# A nanobody at the sheet and helices of a bacterial sensor protein

The surface covered by the nanobody spanned an exposed β-sheet, its adjoining loops and neighbouring helices on a sensor protein from Enterobacteriaceae. The structures and binding outcomes described here all came from computational prediction, and none was measured.

Target sequence: MAIGLSQIISTQLEVSRAEQLREMANKAELRALQSKINPHFLFNALNAISSSIRLNPDTARQLIFNLSRYLRYNIELKDDEQIDIKRELYQIKDYIAIEQARFGDKLTVIYDIDDDVSCVIPSLLIQPLVENAIVHGIQPCKGKGVVTIGINECGNRVRISVRDTGNGIDPAVVARVEADEMPGNKIGLLNVHHRVKLLYGEGLHIRNLTPGTEIAFYVPITLRRRR

Starting nanobody: QVQLVETGGGLVQAGGSLRLSCAASGNISPSILIGWFRQAPGKQRELVAAIPPEKELIYADSVKGRFTISRDNTKGSVYLQMNSLKPEDTAVYYCAAVEPGETGINRTYWGRGTQVTVSS

Here is the predicted structure of the unmutated complex.
């Protein structure tokens, strides 16, 4: 698995003009794979593994397993595939284990997940919110931070939330989300906002906390048969 | 299975004080106790105070200066001293713990909560 992804990343190198039509098809396929995997995260994960090999070999092995499962999940998912929220949550936990190794004691992640909540969502609705909280909420702070991932029953819906104790979200980002601005490649939150709004009728709810930020959205609850 | 037990809740008049205590039962390290959350009726559970493994403490701005979180590693307990209580502090208070996992995946545990009611 890791060899295939490494080759995909390396094929972003320049390519010959001789096969322009084939190159266009290959680039489209590579871009689809790249949109499933954040290259900055991949390089950071590989650096954390490399740094651990001599001094913390058990940690390096754990990170390899976390990365392998993360890559398998992202590569094997089909576009628009609906999945059990617990499967995305397990994926998020692998991502967090790797980020935890990067940030050490600076980052604490808490899961506030109601028992027996069931819903089906497209993949990669939650992970961009978690990445936002860690990379943009906690990483710029001088001190330690807490990220809380909530999956809670709220009336006839499931509320999915990510809270951080960081410095707060950039007001310009909030304004762009509230204006329903079309996403570019630079802001993952706009993409999630539009996907959630298209699927469920309302987009992301963003609150500045003191301290930090909460980003939340709602999905319909999947009914469970009683015993 | 890990159980977290909160004690010290109750009814108190505005301006009063309470001290909450959280201990983990079962054979787990007390150092995994992270902090306190609260949930008022009709609201979402929110962070009140956290004491990550190092000493940098995190407080919600609404409680800064009034609440103090502390840890007693010899007893394996985390405490929340709540002074100058306001009716807005009325909520169920929960402690939380994070246990390191064998595959690098941590587990979060929640207590059953203790009611704090502040009358005006």
């Amino acid at each position: 698995m890791a060899i295939g992804l490494s080759q995909i990343i390396s094929t972003q190198l320049e390519v010959s003009r001789a096969e322009q039509l084939r190159e266009m098809a290959n680039k489209a396929e590579l871009r689809a794979l790249q949109s499933k995997i954040n290259p900055h995260f991949l390089f950071n994960a590989l650096n954390a593994i490399s740094s651990s090999i001599r001094l913390n070999p058990d940690t390096a092995r754990q990170l390899i397993f976390n990365l392998s499962r993360y890559l398998r999940y992202n590569i094997e998912l089909k576009d628009d595939e609906q999945i059990d929220i617990k499967r995305e949550l397990y994926q998020i936990k692998d991502y967090i284990a790797i980020e935890q190794a990067r940030f050490g004691d600076k980052l604490t992640v808490i899961y506030d997940i109601d028992d027996d909540v069931s819903c089906v969502i497209p993949s990669l609705l939650i992970q961009p919110l978690v990445e936002n909280a860690i990379v943009h909420g906690i990483q710029p702070c001088k001190g330690k931070g807490v990220v809380t991932i909530g999956i809670n029953e709220c009336g006839n819906r499931v509320r999915i939330s990510v809270r951080d104790t960081g410095n707060g979200i950039d007001p310009a980002v909030v304004a762009r989300v509230e204006a329903d601005e079309m996403p570019g490649n630079k802001i993952g939150l706009l993409n999630v906002h539009h996907r959630v709004k298209l699927l469920y009728g309302e987009g992301l709810h963003i609150r500045n906390l003191t301290p930090g930020t909460e980003i939340a959205f709602y999905v319909p609850i999947t009914l469970r048969r009683r015993r | 299975q890990v159980q977290l037990v909160e004690t010290g809740g109750g009814l108190v008049q505005a301006g009063g004080s309470l001290r909450l205590s959280c201990a983990a039962s079962g054979n787990i390290s007390p150092s995994i106790l992270i902090g306190w959350f609260r949930q008022a009726p009709g609201k979402q559970r929110e962070l009140v105070a956290a004491i990550p493994p190092e000493k940098e403490l995190i407080y919600a701005d609404s409680v800064k200066g009034r609440f103090t979180i502390s840890r007693d590693n010899t007893k394996g307990s985390v405490y929340l001293q709540m002074n100058s209580l306001k009716p807005e502090d009325t909520a169920v208070y929960y402690c939380a713990a994070v246990e390191p996992g064998e595959t690098g995946i941590n587990r979060t545990y929640w207590g059953r909560g203790t009611q704090v009611t502040v009358s005006s």

Residues are numbered sequentially along each chain, without an antibody numbering scheme, and every mutation was in the nanobody.

In the starting model, the nanobody's Ile34, Phe37, Thr108 and Trp110 gathered around Ile110 on the target's sheet, while framework Arg45 formed a salt bridge with target Asp112. CDR2 lay against the loop carrying target Lys144, and CDR3 reached the helices at target Asn66 and Lys93. Each mutant was built from, and compared with, the best design so far.

## The sheet and the loops beside it

The combination of Glu54→Phe, Gly101→His and Thr108→Tyr was predicted to be strongly deleterious. Glu54 had formed a salt bridge with target Lys144, while Gly101 had no lasting contact. The nanobody's Thr108 had packed against target Ile110 and Tyr111 and hydrogen-bonded to the latter's backbone. Losing the bridge or crowding the sheet could have been responsible, but the mutant could not be placed reliably.

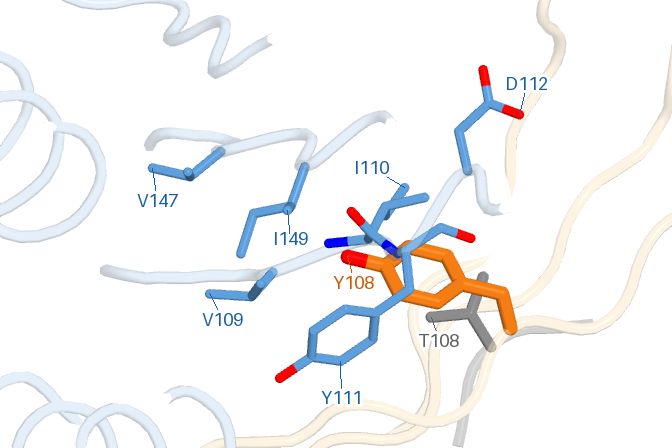
Thr108→Tyr, overlaid on the earlier pose near target Ile110 and Tyr111, with the old side chain gray, the new one orange and target residues blue. The close-ups each come from a single predicted structure, whose polar contacts are dashed; the text follows the consensus of the predictions, so the two can differ.

Ala96→Trp, alone, was also predicted to be highly deleterious. This alanine at the base of CDR3 had only grazed target Ile110, and with tryptophan no dependable binding arrangement emerged. The position probably lacked room for an indole ring.

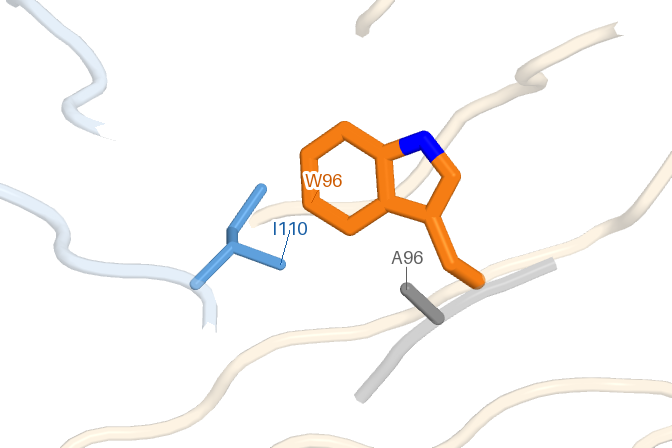
Ala96→Trp beside target Ile110.

Ile34→Ser, Pro52→Glu and Glu54→Trp together had a large deleterious effect on predicted binding. Ile34 had covered target Thr108 and Ile110, and both CDR2 residues had rested on target Lys144. Placing polar groups at two nonpolar contacts while removing a salt bridge offered several possible reasons why the mutant's position became uncertain.

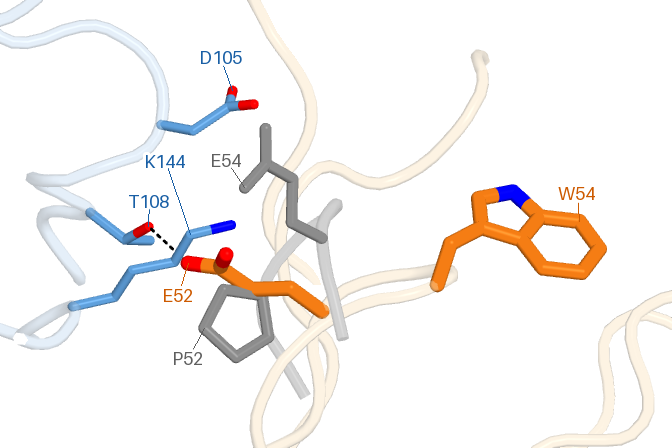
Pro52→Glu and Glu54→Trp with target Asp105, Thr108 and Lys144.

Ile32→Arg, in CDR1, was predicted to be strongly beneficial. Neither side chain touched the target consistently, so direct contacts did not explain the gain. Elsewhere, Asn106 in CDR3 acquired a hydrogen bond to target Gln100, suggesting an indirect effect on how the loops were seated. This mutant became the best design so far, and Arg32 was carried forward.

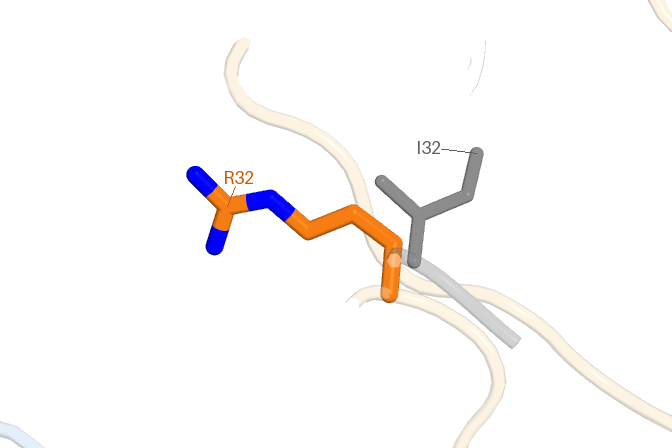
Ile32→Arg, with no target residue close enough to be drawn.

The mutant bearing Tyr59→Arg, Ala96→Leu and Asn106→Gly was predicted to be severely deleterious. Tyr59 and Ala96 had only brushed target Pro211 and Ile110, respectively, and glycine removed the amide that bonded to target Gln100. No reliable complex was obtained. Crowding at position 96 would fit the tryptophan result, although leucine was not tested separately.

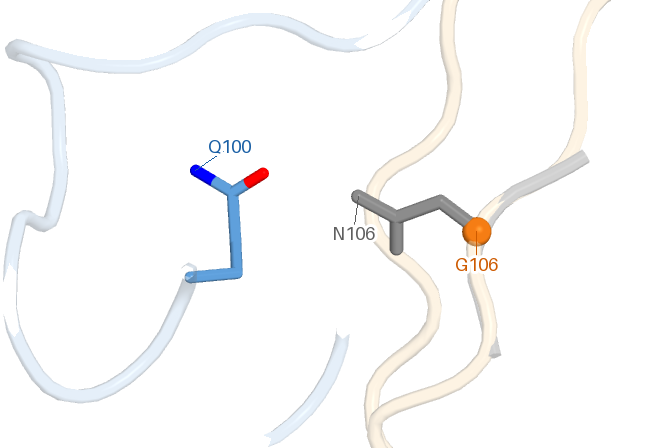
Asn106→Gly beside target Gln100.

## CDR2 and the target's Lys144 loop

For Ile58→Met, the prediction was strongly deleterious. Isoleucine had packed against target Gly145 and Thr165, whereas methionine lay against target Val146. Both side chains are hydrophobic, so shape probably mattered: the compact, branched isoleucine seemed to fit this spot better than a longer, flexible chain.

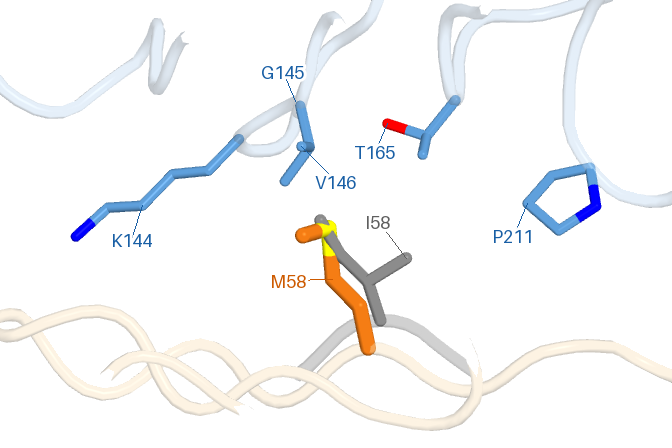
Ile58→Met among target Gly145, Val146 and Thr165.

Combining Ile34→Leu, Pro53→Trp and Glu102→Arg was predicted to be deleterious. Leucine preserved the packing on target Thr108 and Ile110. Trp53 packed against target Asp105 and Lys144, which proline had merely skimmed, and hydrogen-bonded to the aspartate. Arg102 just reached target Gln62, where glutamate had made no lasting contact. The nanobody's Val98 also met target Thr108, and its Glu54 no longer lay near the like charge of target Asp105. These apparently favourable changes left the outcome unexplained.

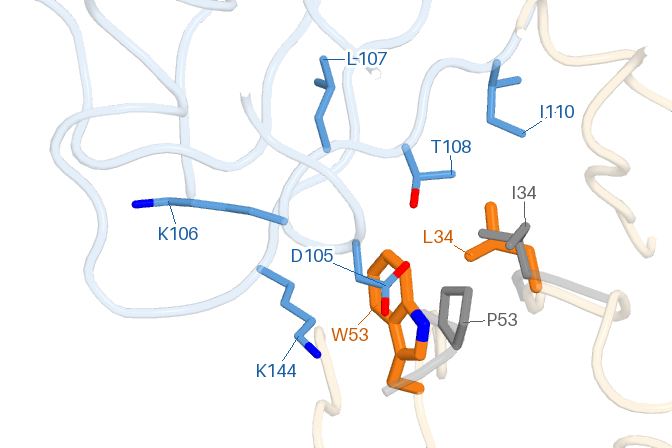
Pro53→Trp and Ile34→Leu with target Asp105, Thr108, Ile110 and Lys144.

Ile34→Gly, Pro53→His and Ile105→Asp were jointly predicted to be very deleterious. His53 packed on target Lys144, and Glu54 again lost its proximity to target Asp105. However, glycine gave up the contacts with target Thr108 and Ile110, and the new aspartate hardly reached target Lys93, on which isoleucine had rested. The lost nonpolar packing plausibly outweighed any attraction between aspartate and lysine.

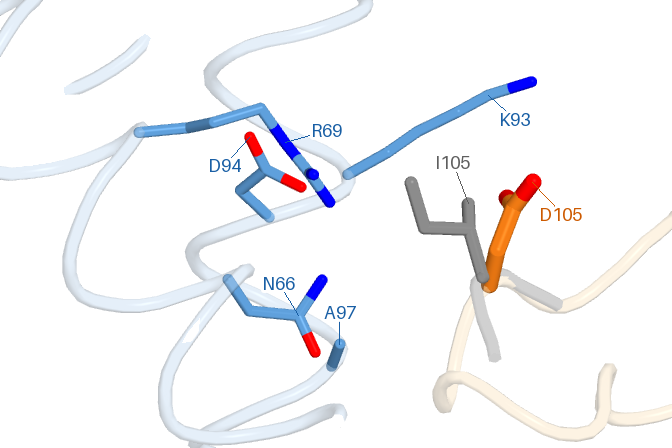
Ile105→Asp near target Lys93, Asp94 and Ala97.

## CDR3 between the sheet and the helices

A strongly deleterious effect was predicted for Arg32→Lys, Lys55→Asp and Asn106→Phe. Positions 32 and 55 made no persistent target contact before or after mutation. Phe106 packed against target Gln100 in place of the asparagine's hydrogen bond. That exchange was the visible difference, but indirect effects of the other mutations remained possible.

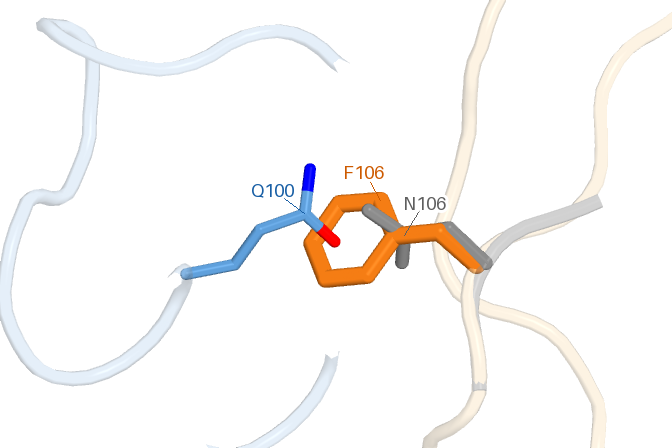
Asn106→Phe next to target Gln100.

Ile58→Asn, Ile105→Leu and Thr108→Asn, introduced together, were predicted to be highly deleterious. The original side chains had packed on target Gly145 and Thr165, on target Lys93, and on target Ile110 and Tyr111, respectively. All were β-branched, unlike their replacements, so the fit may have suffered in several places. The mutant had no well-defined position from which to judge.

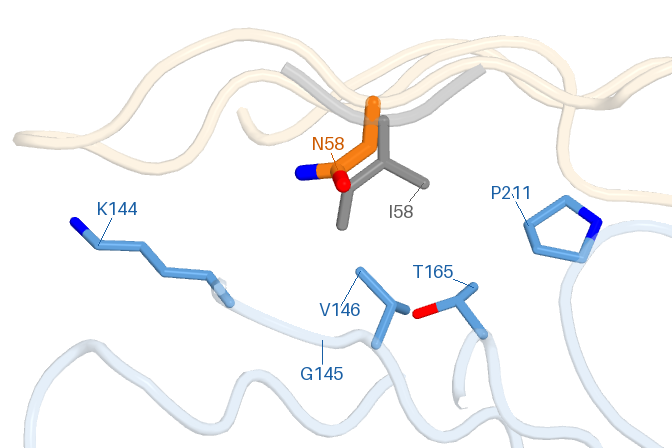
Ile58→Asn, overlaid on the earlier pose near target Gly145, Val146 and Thr165.

The prediction for Tyr59→Trp, Gly104→Asp and Thr108→Met was likewise strongly deleterious. Tyr59 had lightly touched target Pro211, and the nanobody's Gly104 had skimmed target Gln62 and Ala97. Aspartate added bulk and charge beside those helices, while methionine lacked a hydroxyl to bond with the backbone of target Tyr111. Either might explain why no convincing complex formed in the model.

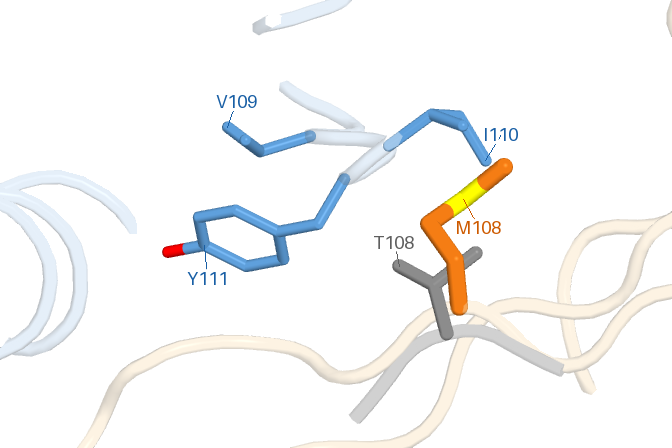
Thr108→Met, overlaid on the earlier pose beside target Val109, Ile110 and Tyr111.

Tested by itself, Asn106→Phe was predicted to be severely deleterious. The ring could not reproduce the amide's hydrogen bond to target Gln100, and the nanobody's placement became unreliable. In this background, the small polar side chain apparently helped to seat CDR3.

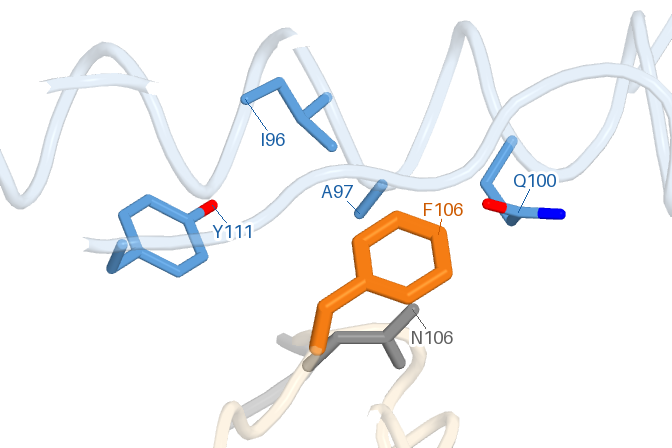
Asn106→Phe with target Ile96, Ala97, Gln100 and Tyr111.

Glu56→Asp, Tyr59→Ala and Asn106→Tyr made a combination predicted to be strongly deleterious. Asp56 packed on target Lys144, which glutamate now only grazed, and Ala59 kept a faint contact with target Pro211. Tyr106 lay against target Gln100 without the hydrogen bond. The resemblance to the phenylalanine mutants made position 106 a likely contributor.

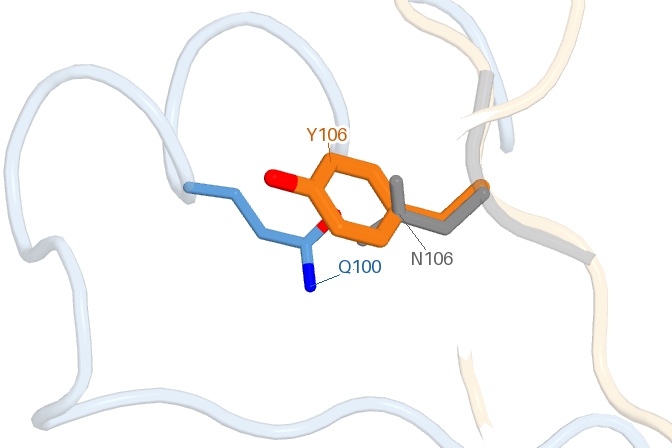
Asn106→Tyr beside target Gln100.

## The target's Lys144 and the strand around its Ile110

With Pro52→Gln, Glu56→Asp and Thr108→Ile, the predicted effect was highly deleterious. Pro52 had packed on target Lys144, and Glu56 had brushed it. Isoleucine retained threonine's branching but could not hydrogen-bond through its side chain to target Tyr111. This hinted that shape alone was insufficient, though the accompanying mutations and the lack of a trustworthy complex prevented a firm conclusion.

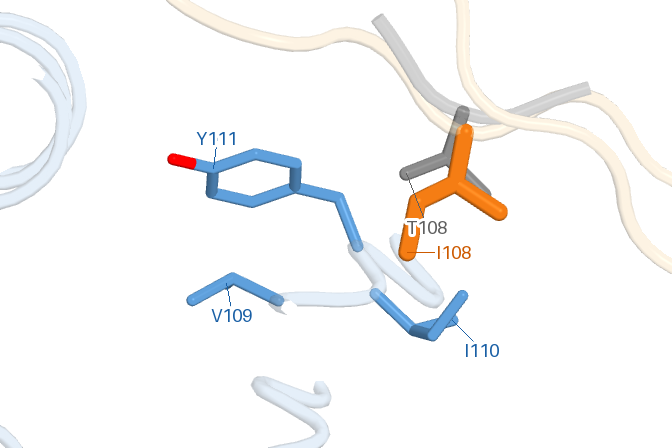
Thr108→Ile, overlaid on the earlier pose near target Val109, Ile110 and Tyr111.

Pro52→Gln, Ala96→Trp and Thr108→Leu were together predicted to be strongly deleterious. They altered residues that had met target Lys144, Ile110 and Tyr111, and again the nanobody could not be positioned with confidence. Because Trp96 had produced a similar result alone, little could be learned about the other two mutations.

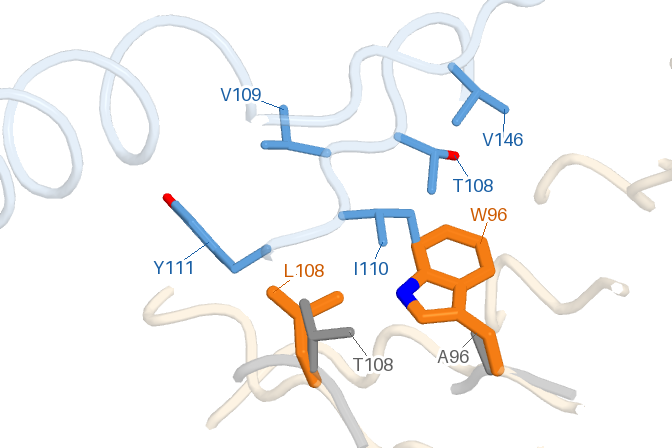
Thr108→Leu and Ala96→Trp, overlaid on the earlier pose near target Thr108, Ile110 and Tyr111.

## The sheet face and the adjacent helices

Leu33→Phe, Glu56→Asp and Thr103→Asn were predicted to be beneficial in combination. Leu33 had made no lasting contact, whereas Phe33 spread over target Thr108, Ile110 and Val146, a largely nonpolar patch suited to an aromatic ring. Asp56 packed more closely on target Lys144, and the backbone at position 103 bonded to target Asn66 as well as Gln62.

Elsewhere, the nanobody's Leu47 met target Val146, but its Ile34 left target Thr108, Ile58 left target Thr165, and Asn106 lost its bond to target Gln100. The ring's coverage was a plausible source of the gain, although no mutation was isolated. All three were retained in the new best design so far.

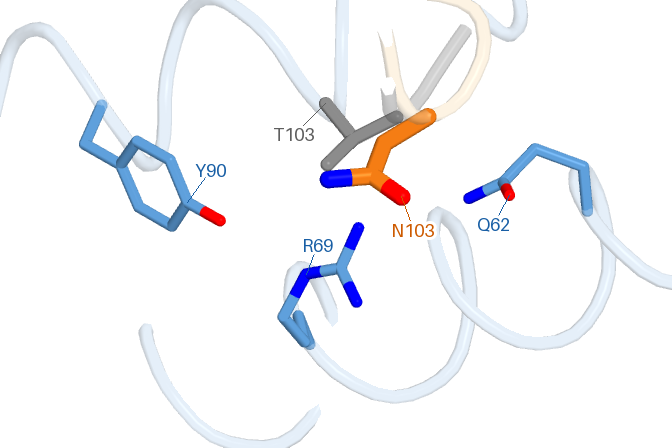
Thr103→Asn near target Gln62, Arg69 and Tyr90.

Adding Pro52→Leu, Ile105→His and Asn106→Phe was predicted to be beneficial. Leu52 extended the packing from target Lys144 to Val146, which the nanobody's Leu47 no longer touched. Where isoleucine had rested on target Lys93, His105 packed against target Tyr90, Lys93 and Asp94 and hydrogen-bonded to the aspartate. The nanobody's Arg32 now bonded to the backbones of target Gly104 and Leu107 and packed on target Thr108.

Phe106 lay on target Gln100. Its earlier cost may have disappeared because Asn106 had already lost its hydrogen bond, leaving less to sacrifice. The individual contributions were unresolved, and all three mutations were kept.

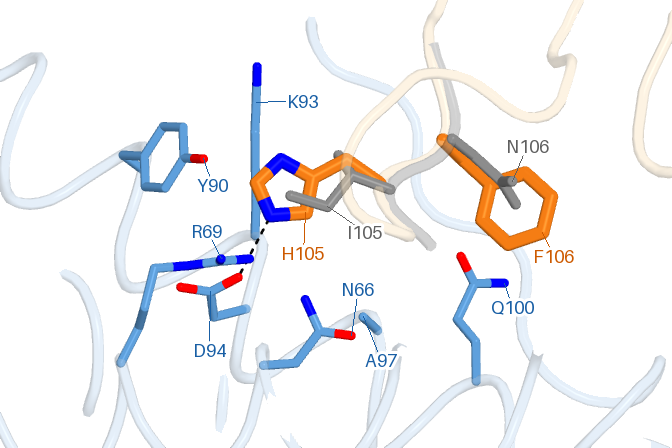
Ile105→His and Asn106→Phe with target Tyr90, Lys93, Asp94 and Gln100.

## The interface as a whole

This mutant was the best design overall, with a confidently modelled interface and predicted binding far better than that of the starting nanobody. It carried Ile32→Arg, Leu33→Phe, Pro52→Leu, Glu56→Asp, Thr103→Asn, Ile105→His and Asn106→Phe.

Final nanobody: QVQLVETGGGLVQAGGSLRLSCAASGNISPSRFIGWFRQAPGKQRELVAAILPEKDLIYADSVKGRFTISRDNTKGSVYLQMNSLKPEDTAVYYCAAVEPGENGHFRTYWGRGTQVTVSS

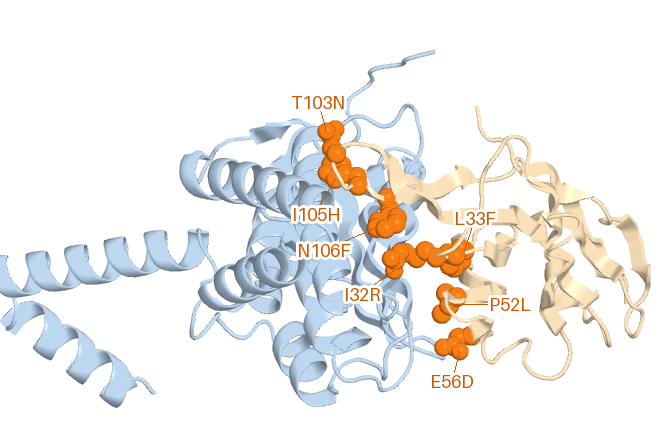
The final complex, with the target pale blue, the nanobody pale orange and side chains that differ from the start as orange spheres.

On the target's sheet, the predictions favoured aromatic cover of Ile110, supplied by the nanobody's Phe33, Phe37 and Trp110. The nanobody's Thr108 and Trp110 bonded to the backbone of target Tyr111, and its Arg45 paired with target Asp112. At the target's loops, the favoured design used Arg32 for backbone hydrogen bonds and a salt bridge to target Asp105, Asp56 for a salt bridge to target Lys144, and Leu52 and Ile58 for nonpolar packing. The helices were met by side chains able to hydrogen-bond, with Asn103 reaching target Tyr90 and His105 reaching target Asp94.

The predictions argued against bulk at nanobody position 96 and methionine at 58. Less directly, because other mutations were always present, they disfavoured shrinking Ile34 or replacing the nanobody's Thr108. Position 106 depended on context: asparagine was preferred while it bonded to target Gln100, and an aromatic ring was accommodated only alongside other changes, after that bond had gone.